Interviewer: What is the target?

Designer: It is a type 12 methyltransferase from Methylorubrum populi, possibly just one domain of it. The binder is a nanobody.

Interviewer: These are the sequences, each numbered sequentially rather than by an antibody scheme.

Target: MYYNTARDDCANLNMIVDEAIPDRRSLRMLEFASGYGRMTRFLAARDDRYKMTACDIHPQAVEFVSQKLKIPAFVSNSVPEKLDISGRFDCVFTLSFFTHVPLSTWFRWLEKLWSLVDVGGLLIFTTHGHVTHQLREPNIPIVDGFGFRSGSEQHDLDQDEFGTTYSLPEFVVQQIRKLPNSRIQSFREGLWFGHQDAYCILKLPN

Starting nanobody: DVQLVESGGGLVQPGGSLRLSCAASESIASISLMAWYRQGPGEQRELVAVIVKNGVTDYADSVKGRFTISRDNAKNMVYLLMSNLRPEDTAVYYCNRLSGGPWGQGTQVTVSS

The predicted pose of the binder on its target:
């Protein structure tokens, strides 16, 4: 069960990357919000295609990936501007990260991850779009393509840092427009898990 | 699945205008993103313009202010109005739903003095 699901997720990613960058070897791939390396270990098995680096907010997940899976891994940060990752990548990928990000930090995260992409490289991410909204929570209000439901506490004003986020294509396209030298390379509505949208953004030279 | 047929290309002088059309074989009303791409001689295909089903648009910097993408969901049509054309706009233009393929035949635009 887990093996088949992770294989399907890796197939989705491989398809997107292979379509955009068909011929390069040793692509430096950052998997952001990688958890315990469910996809990371299978992506790393393509050792002629990807040089994997993982990044996650949970130190114990990072320790597992680095120590047990032997894949370079770093602890992220809950604040985009405090994310301290040196270097640039040919691909930055995050699965089900923007599905939790509140409006106040959504573009700041996009911009930060974009800054890690080298020229000619890709930013690939998934969102809860129209399919997810209709399938899971059609009653959550959407304003200007964005909807948010707080993750846990309704009695604490500090508790909306992460939750459940709907980022419809009209919202996402407007955010991508703010990125310097960006071009939408591909968009696949409902690709991931049968409901999440996938975006692939190419960084152009100046 | 959805077939897209491009038309409206041709030969035009620099500074001229053309309107490209994309006819869909099925309803496009539920298709979230429609796009125009172009491919010049020896070039890779590049995204030119995107339109979301709610009317939000985005453009490549090279065409911003000169090109206008629109869609008519009732007629299953997507359009690209090109004005102030330049020689570097010479390309085969393709309509696509941003799915990565398959691509239609496209429509040739040639800007030459």
């Amino acid at each position: 069960m887990y093996y088949n699901t992770a294989r399907d997720d890796c197939a989705n990613l491989n398809m997107i990357v292979d379509e955009a960058i068909p011929d390069r070897r040793s692509l430096r791939m950052l998997e952001f919000a990688s958890g315990y390396g469910r996809m990371t270990r299978f992506l790393a098995a393509r050792d002629d295609r990807y040089k994997m680096t993982a990044c996650d907010i949970h130190p114990q997940a990072v320790e597992f990936v680095s120590q047990k899976l032997k894949i370079p891994a770093f602890v992220s940060n809950s604040v985009p501007e405090k994310l301290d990752i040196s270097g640039r990548f040919d691909c930055v990928f995050t699965l089900s990260f923007f599905t939790h990000v509140p409006l106040s930090t959504w573009f700041r995260w996009l911009e930060k991850l974009w800054s890690l992409v080298d020229v000619g490289g890709l930013l690939i991410f998934t969102t809860h779009g129209h399919v997810t909204h209709q399938l899971r929570e059609p009653n959550i209000p959407i304003v200007d393509g964005f909807g948010f439901r707080s993750g846990s506490e309704q009695h604490d004003l500090d508790q909306d840092e992460f939750g459940t986020t709907y980022s419809l294509p009209e919202f996402v396209v407007q955010q991508i427009r703010k990125l310097p030298n960006s071009r939408i390379q591909s968009f696949r509505e409902g690709l991931w898990f049968g409901h999440q949208d996938a975006y692939c953004i190419l960084k152009l030279p100046n | 699945d959805v077939q897209l047929v491009e038309s409206g290309g041709g030969l035009v002088q620099p500074g001229g205008s053309l309107r490209l059309s994309c006819a869909a074989s099925e309803s496009i009303a539920s298709i979230s993103l429609m796009a125009w791409y172009r491919q010049g001689p020896g070039e890779q295909r590049e995204l030119v313009a995107v339109i979301v089903k709610n009317g939000v648009t985005d453009y490549a910097d090279s065409v911003k202010g000169r090109f206008t993408i629109s869609r008519d969901n009732a007629k299953n049509m997507v359009y690209l109005l090109m004005s102030n054309l330049r020689p570097e706009d010479t390309a085969v233009y393709y309509c696509n739903r941003l799915s990565g393929g398959p691509w239609g035949q496209g429509t040739q635009v040639t800007v030459s003095s």

Where is the site?

Designer: It centres on a target helix carrying Pro169, Glu170, Val173 and Arg177, and a strand from Ser182 to Arg188, followed by Glu189. All structures and outcomes here are computed, not measured, and real binding may differ.

Interviewer: Rank L33G, in CDR1, against the starting design. Which is predicted to bind more strongly?

Designer: The starting design, by far. The binder's Leu33 rests against the target's Pro169 and Phe187, bridging helix and strand. With glycine there is no reliable placement for the nanobody, presumably because that hydrophobic bridge is gone.

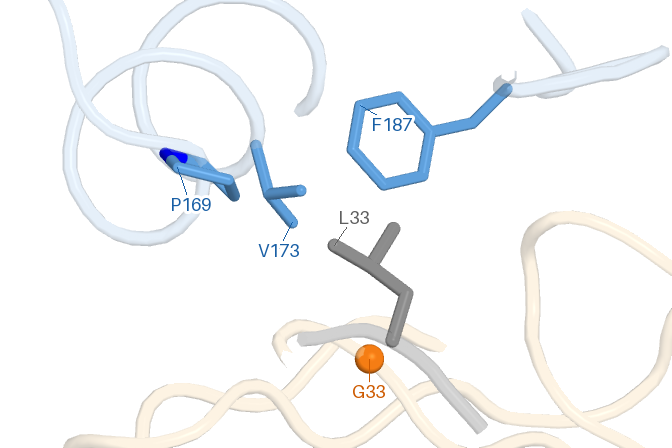
L33G near the target's Pro169, Val173 and Phe187, with the old side chain gray, the new orange and target residues blue. Each close-up shows one of several predicted models, with close polar atoms joined by dashes; the discussion ignores those that don't recur across predictions.

Interviewer: Is N54Q+L98Q, in CDR2 and CDR3, expected to increase affinity?

Designer: Yes, an increase is expected, and this becomes the current lead. The binder's Asn54 lay against the target's Glu170, which Gln54 only grazes. Gln98 keeps Leu98's contact with the target's Phe187, but trades a backbone hydrogen bond there for a side-chain bond to the Glu189 backbone.

The pose also shifts. The binder's Ser32 leaves Phe187 and switches its hydrogen bond from Glu189 to Glu170, its Arg97 forms a salt bridge with Glu189, and its Ser99 meets Ser186. These polar pairings may explain the gain, but neither replacement can be credited alone.

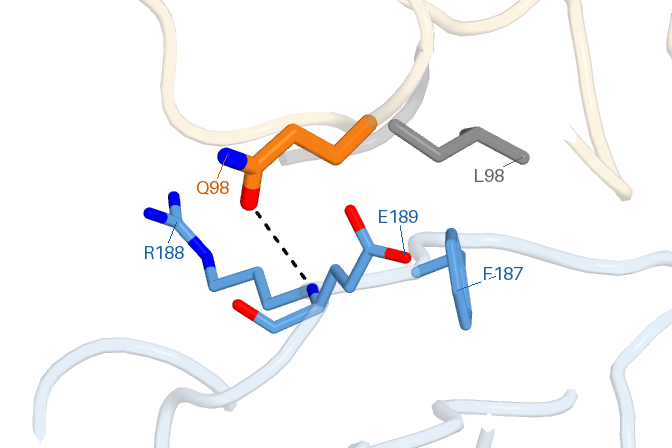
L98Q beside the target's Phe187, Arg188 and Glu189, with the old binder laid onto the new pose.

Interviewer: Should I expect S32P, in CDR1, to leave binding intact or change it?

Designer: Expect a large change for the worse. The binder's Ser32 touches the target's Pro169 and hydrogen-bonds to Glu170. Proline has no hydroxyl and constrains the backbone, either of which could explain why no convincing complex emerges.

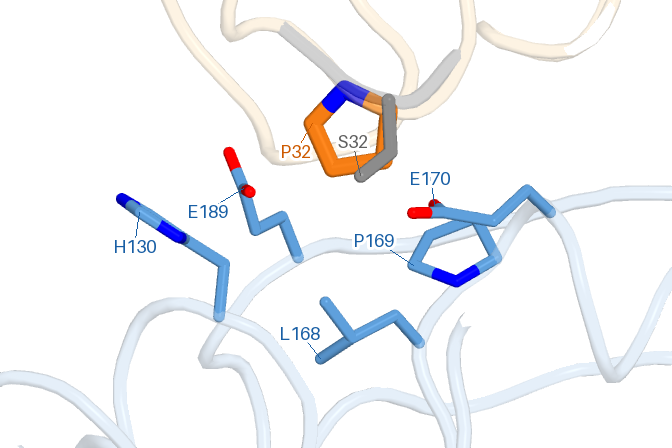
S32P laid onto the earlier pose, near the target's Pro169 and Glu170.

Interviewer: How does S99L+G100F, in CDR3, rank against the current lead?

Designer: The lead is predicted to bind far more strongly. The binder's Ser99 hydrogen-bonds to the target's Phe187 backbone through both its own backbone and its hydroxyl. Leu99 loses both bonds while contacting Ser186 and Arg188, and Phe100 leans on Arg188, which Gly100 only brushed.

Elsewhere, the binder's Lys53 reaches His130 and its Ser32 returns to Glu189, but Leu33 leaves Pro169 and the Arg97 salt bridge breaks. The added bulk seems to displace the loop, though either replacement could be responsible.

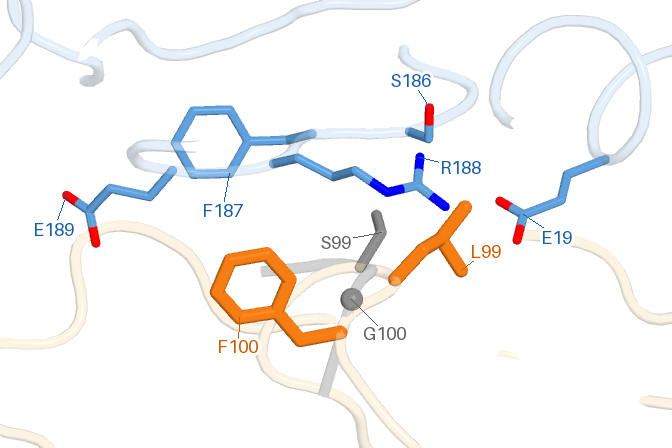
S99L+G100F beside the target's Ser186, Phe187 and Arg188.

Interviewer: Is T57S+S99T, in CDR2 and CDR3, expected to raise affinity?

Designer: No, a large decrease is expected. The binder's Ser57 retains the backbone hydrogen bond to the target's Arg177, and Thr99 keeps the bonds to Phe187 while adding contact with Arg188. The only loss is between the binder's Val52 and Pro169, so the contacts hardly explain a drop this size.

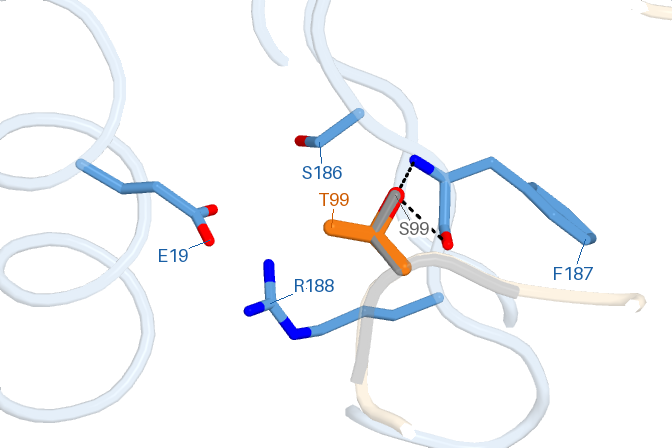
S99T beside the target's Ser186, Phe187 and Arg188.

Interviewer: Would you expect T57Y to preserve binding or alter it?

Designer: Alter it, for the worse, in the prediction. The binder's Tyr57 keeps the backbone bond to the target's Arg177 and adds contact with that residue and Val173. The binder's Val56 gains a backbone bond to Arg177 too, but Val52 loses Pro169. Perhaps fitting the ring pulls CDR2 out of position.

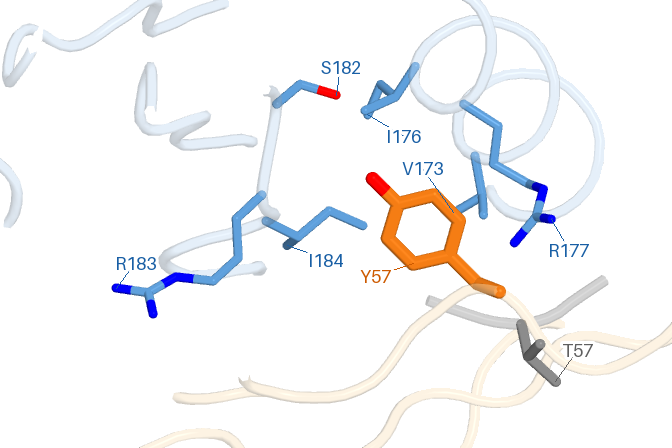
T57Y near the target's Val173 and Arg177.

Interviewer: Which comes out ahead, K53H in CDR2 or the current lead?

Designer: The lead is predicted to bind more strongly. The binder's Lys53 lies against the target's Glu170, whereas histidine scarcely reaches it. A long, positive side chain probably suits that acidic neighbour better than a shorter, mostly neutral one.

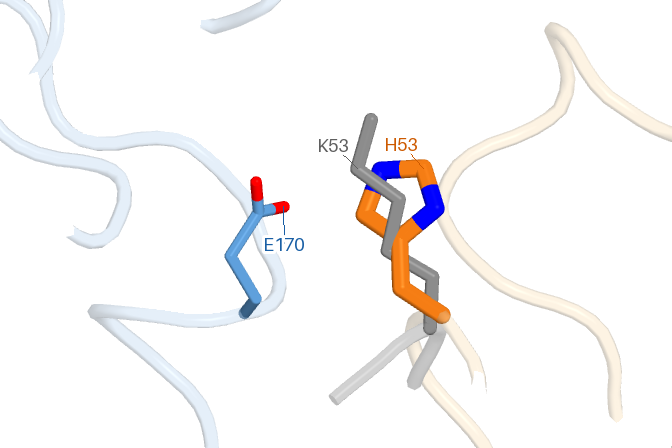
K53H beside the target's Glu170.

Interviewer: Is an affinity gain expected from L33I?

Designer: No, a large loss is expected, and the binder has no dependable position. Isoleucine is as hydrophobic as leucine but branches next to the backbone, so shape probably matters in reaching the target's Pro169 and Phe187.

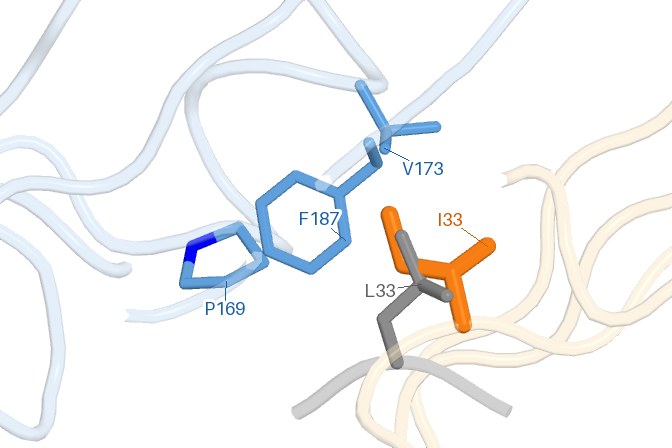
L33I near the target's Pro169, Val173 and Phe187.

Interviewer: Should I expect binding to stay the same with Q98I?

Designer: No, expect it to get much worse. The binder's Gln98 lies against the target's Phe187 and bonds to the Glu189 backbone. Isoleucine cannot make that side-chain bond, and the placement becomes uncertain. Since leucine was accommodated in the starting design, isoleucine's branching may also contribute.

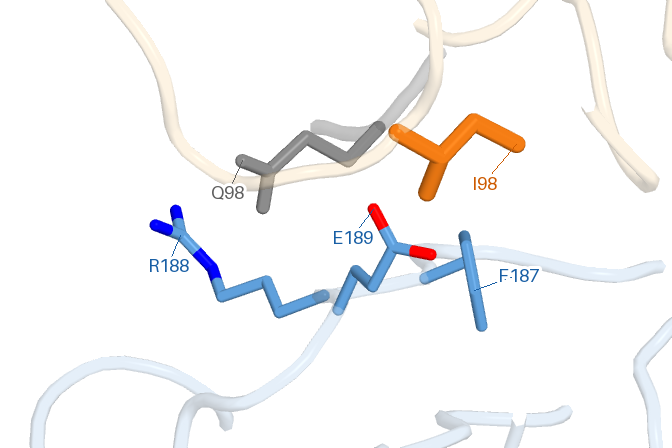
Q98I laid onto the earlier pose, beside the target's Phe187 and Glu189.

Interviewer: Rank S32G+S99G against the current lead.

Designer: The lead is predicted to be far stronger, and the variant has no well-defined complex. The binder loses the hydroxyls that bonded to the target's Glu170 and Phe187 backbone, and both loops may become floppier. The two effects cannot be separated here.

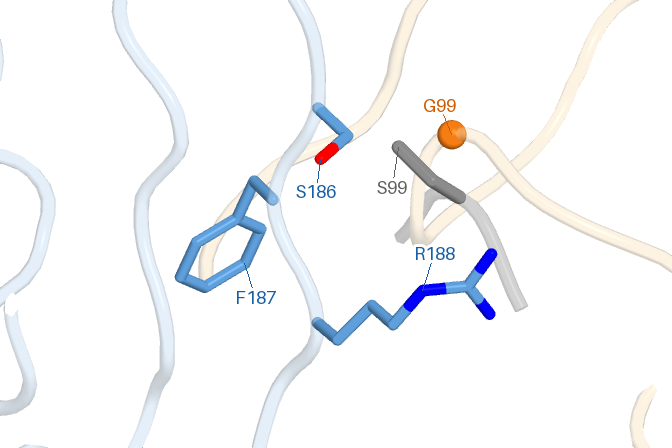
S99G beside the target's Ser186, Phe187 and Arg188.

Interviewer: Is L33F expected to increase affinity?

Designer: Yes, an increase is expected, making this the current lead. The binder's Phe33 keeps leucine's contacts with the target's Pro169 and Phe187 and also reaches Val173. A broad, flat ring seems to cover this hydrophobic patch more fully than leucine does, and far better than isoleucine or glycine.

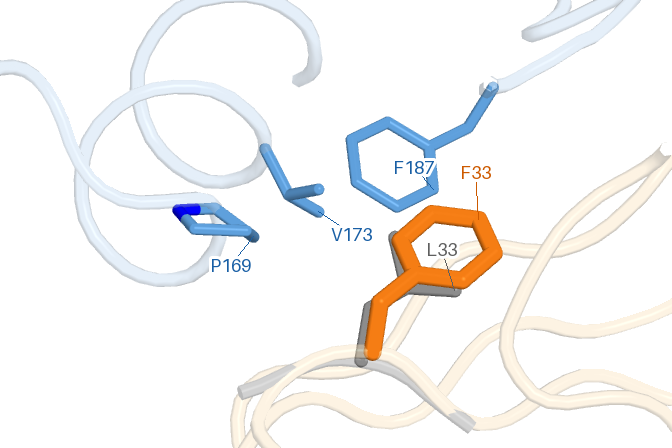
L33F near the target's Pro169, Val173 and Phe187.

Interviewer: Should I expect S32D to leave binding intact or change it?

Designer: Change it, much for the worse, according to the prediction. The binder's Ser32 now touches the target's His130 and Pro169 and still bonds to Glu170. Aspartate gives no trustworthy placement, plausibly because it swaps a hydrogen-bond donor for a negative charge beside that glutamate.

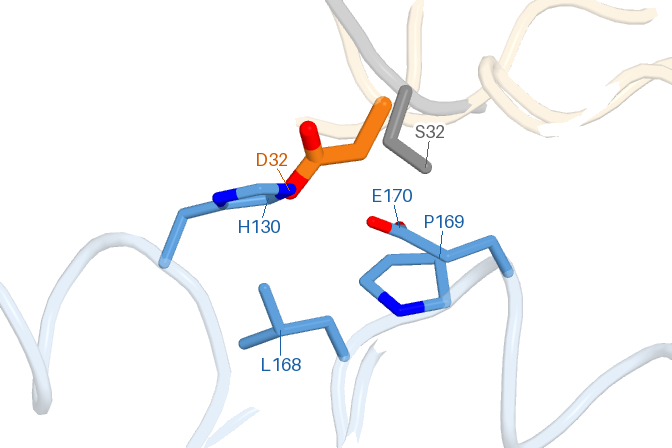
S32D laid onto the earlier pose, near the target's His130, Pro169 and Glu170.

Interviewer: Between F33G+V56I, in CDR1 and CDR2, and the current lead, which appears stronger?

Designer: The lead, by a wide predicted margin, and the variant's position is unresolved. Glycine removes the binder's ring from the target's hydrophobic patch, while isoleucine enlarges a valine that lay against Arg177. Gly33 alone did similar damage earlier, so it is the likelier cause, and we learn little about Ile56.

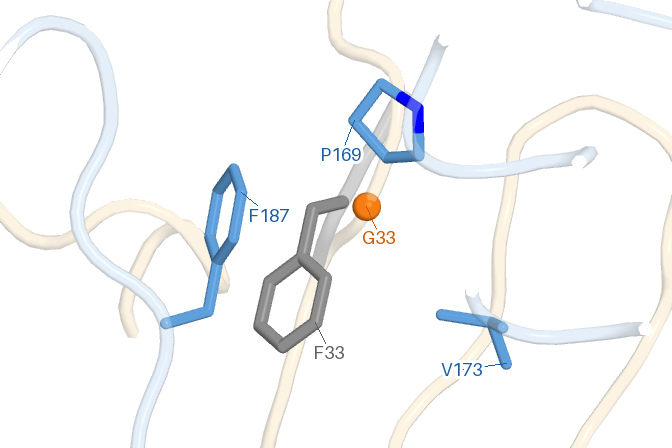
F33G laid onto the earlier pose, near the target's Pro169, Val173 and Phe187.

Interviewer: Is S99V expected to improve affinity?

Designer: No, a large decrease is expected. The binder's Val99 keeps the backbone bond to the target's Phe187 and gains contact with Arg188, but lacks serine's hydroxyl bond. The binder's Phe33 also loses Pro169, and its Val56 loses Arg177. Threonine kept the hydroxyl and still fared badly, albeit in a pair, so small size may matter too.

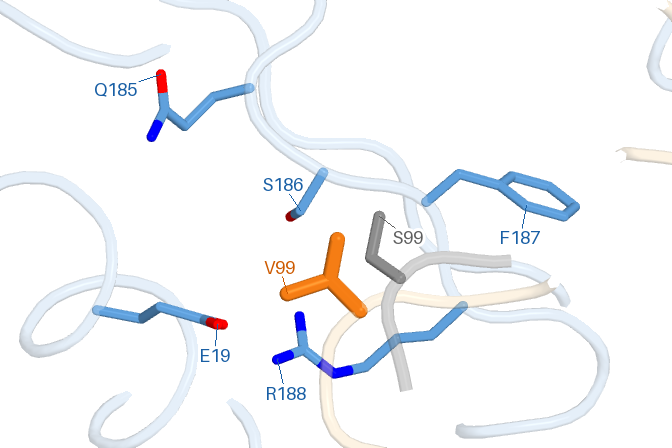
S99V beside the target's Ser186, Phe187 and Arg188.

Interviewer: Would you expect D58Y, in CDR2, to preserve binding or alter it?

Designer: Alter it for the better, in the prediction, so it becomes the current lead. The binder's Asp58 touched only the target's Arg177. Tyr58 keeps that contact, extends to Arg183 and Ile184, and hydrogen-bonds to the backbones of Ser182 and Ile184. Its ring can lie against the long side chains while its hydroxyl reaches the strand, which apparently outweighs losing a negative charge near arginines.

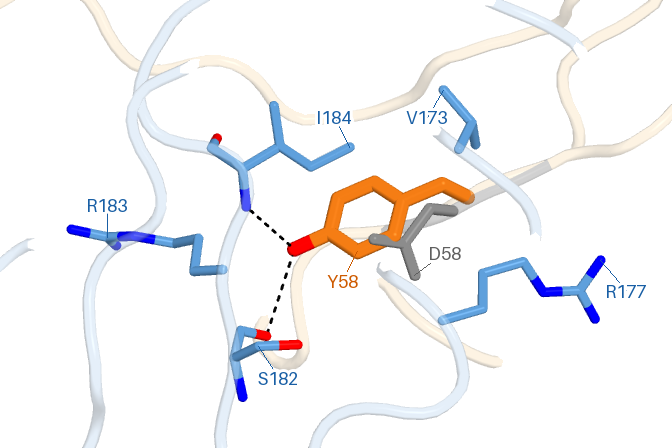
D58Y near the target's Arg177, Ser182, Arg183 and Ile184.

Interviewer: Rank Y58R against the current lead.

Designer: The lead is predicted to bind far more strongly, and arginine yields no reliable complex. The binder gives up its ring and hydroxyl and brings a positive charge near the target's Arg177 and Arg183, where repulsion is likely.

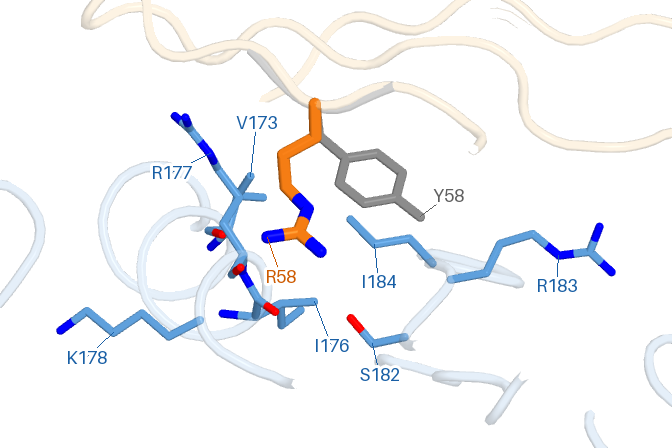
Y58R laid onto the earlier pose, near the target's Arg177, Arg183 and Ile184.

Interviewer: Which design is best overall?

Designer: The one carrying L33F+N54Q+D58Y+L98Q. It is predicted to bind far better than the starting design, with a confidently modelled interface.

Its sequence is: DVQLVESGGGLVQPGGSLRLSCAASESIASISFMAWYRQGPGEQRELVAVIVKQGVTYYADSVKGRFTISRDNAKNMVYLLMSNLRPEDTAVYYCNRQSGGPWGQGTQVTVSS

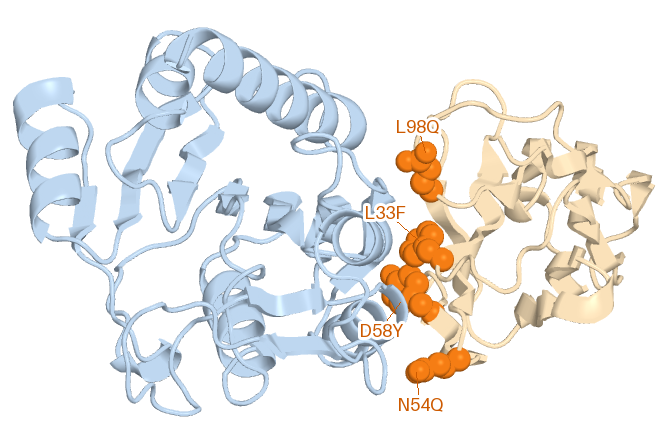
The final complex, with the target pale blue, the binder pale orange and side chains that differ from the start as orange spheres.

Interviewer: What does this target want from a binder?

Designer: The predictions favor two aromatic anchors on the binder: Phe33 over the target's Pro169, Val173 and Phe187, and Tyr58 between Arg177 and the strand at Ser182 to Ile184. Around them, they favor precise polar partners: the binder's Ser32 for Glu170, Ser99 for the Phe187 backbone, and Arg97 and Gln98 for Glu189, though Gln98 arrived together with Gln54. Along the target's helix, the best design keeps its own Val52, Lys53, Val56 and Thr57.

On the binder, they argue against glycine or isoleucine at 33, proline or a negative charge at 32, histidine at 53, tyrosine at 57, a positive charge at 58 and isoleucine at 98. At 99, every design that replaces serine is predicted to be much weaker, so that small hydroxyl side chain looks worth keeping.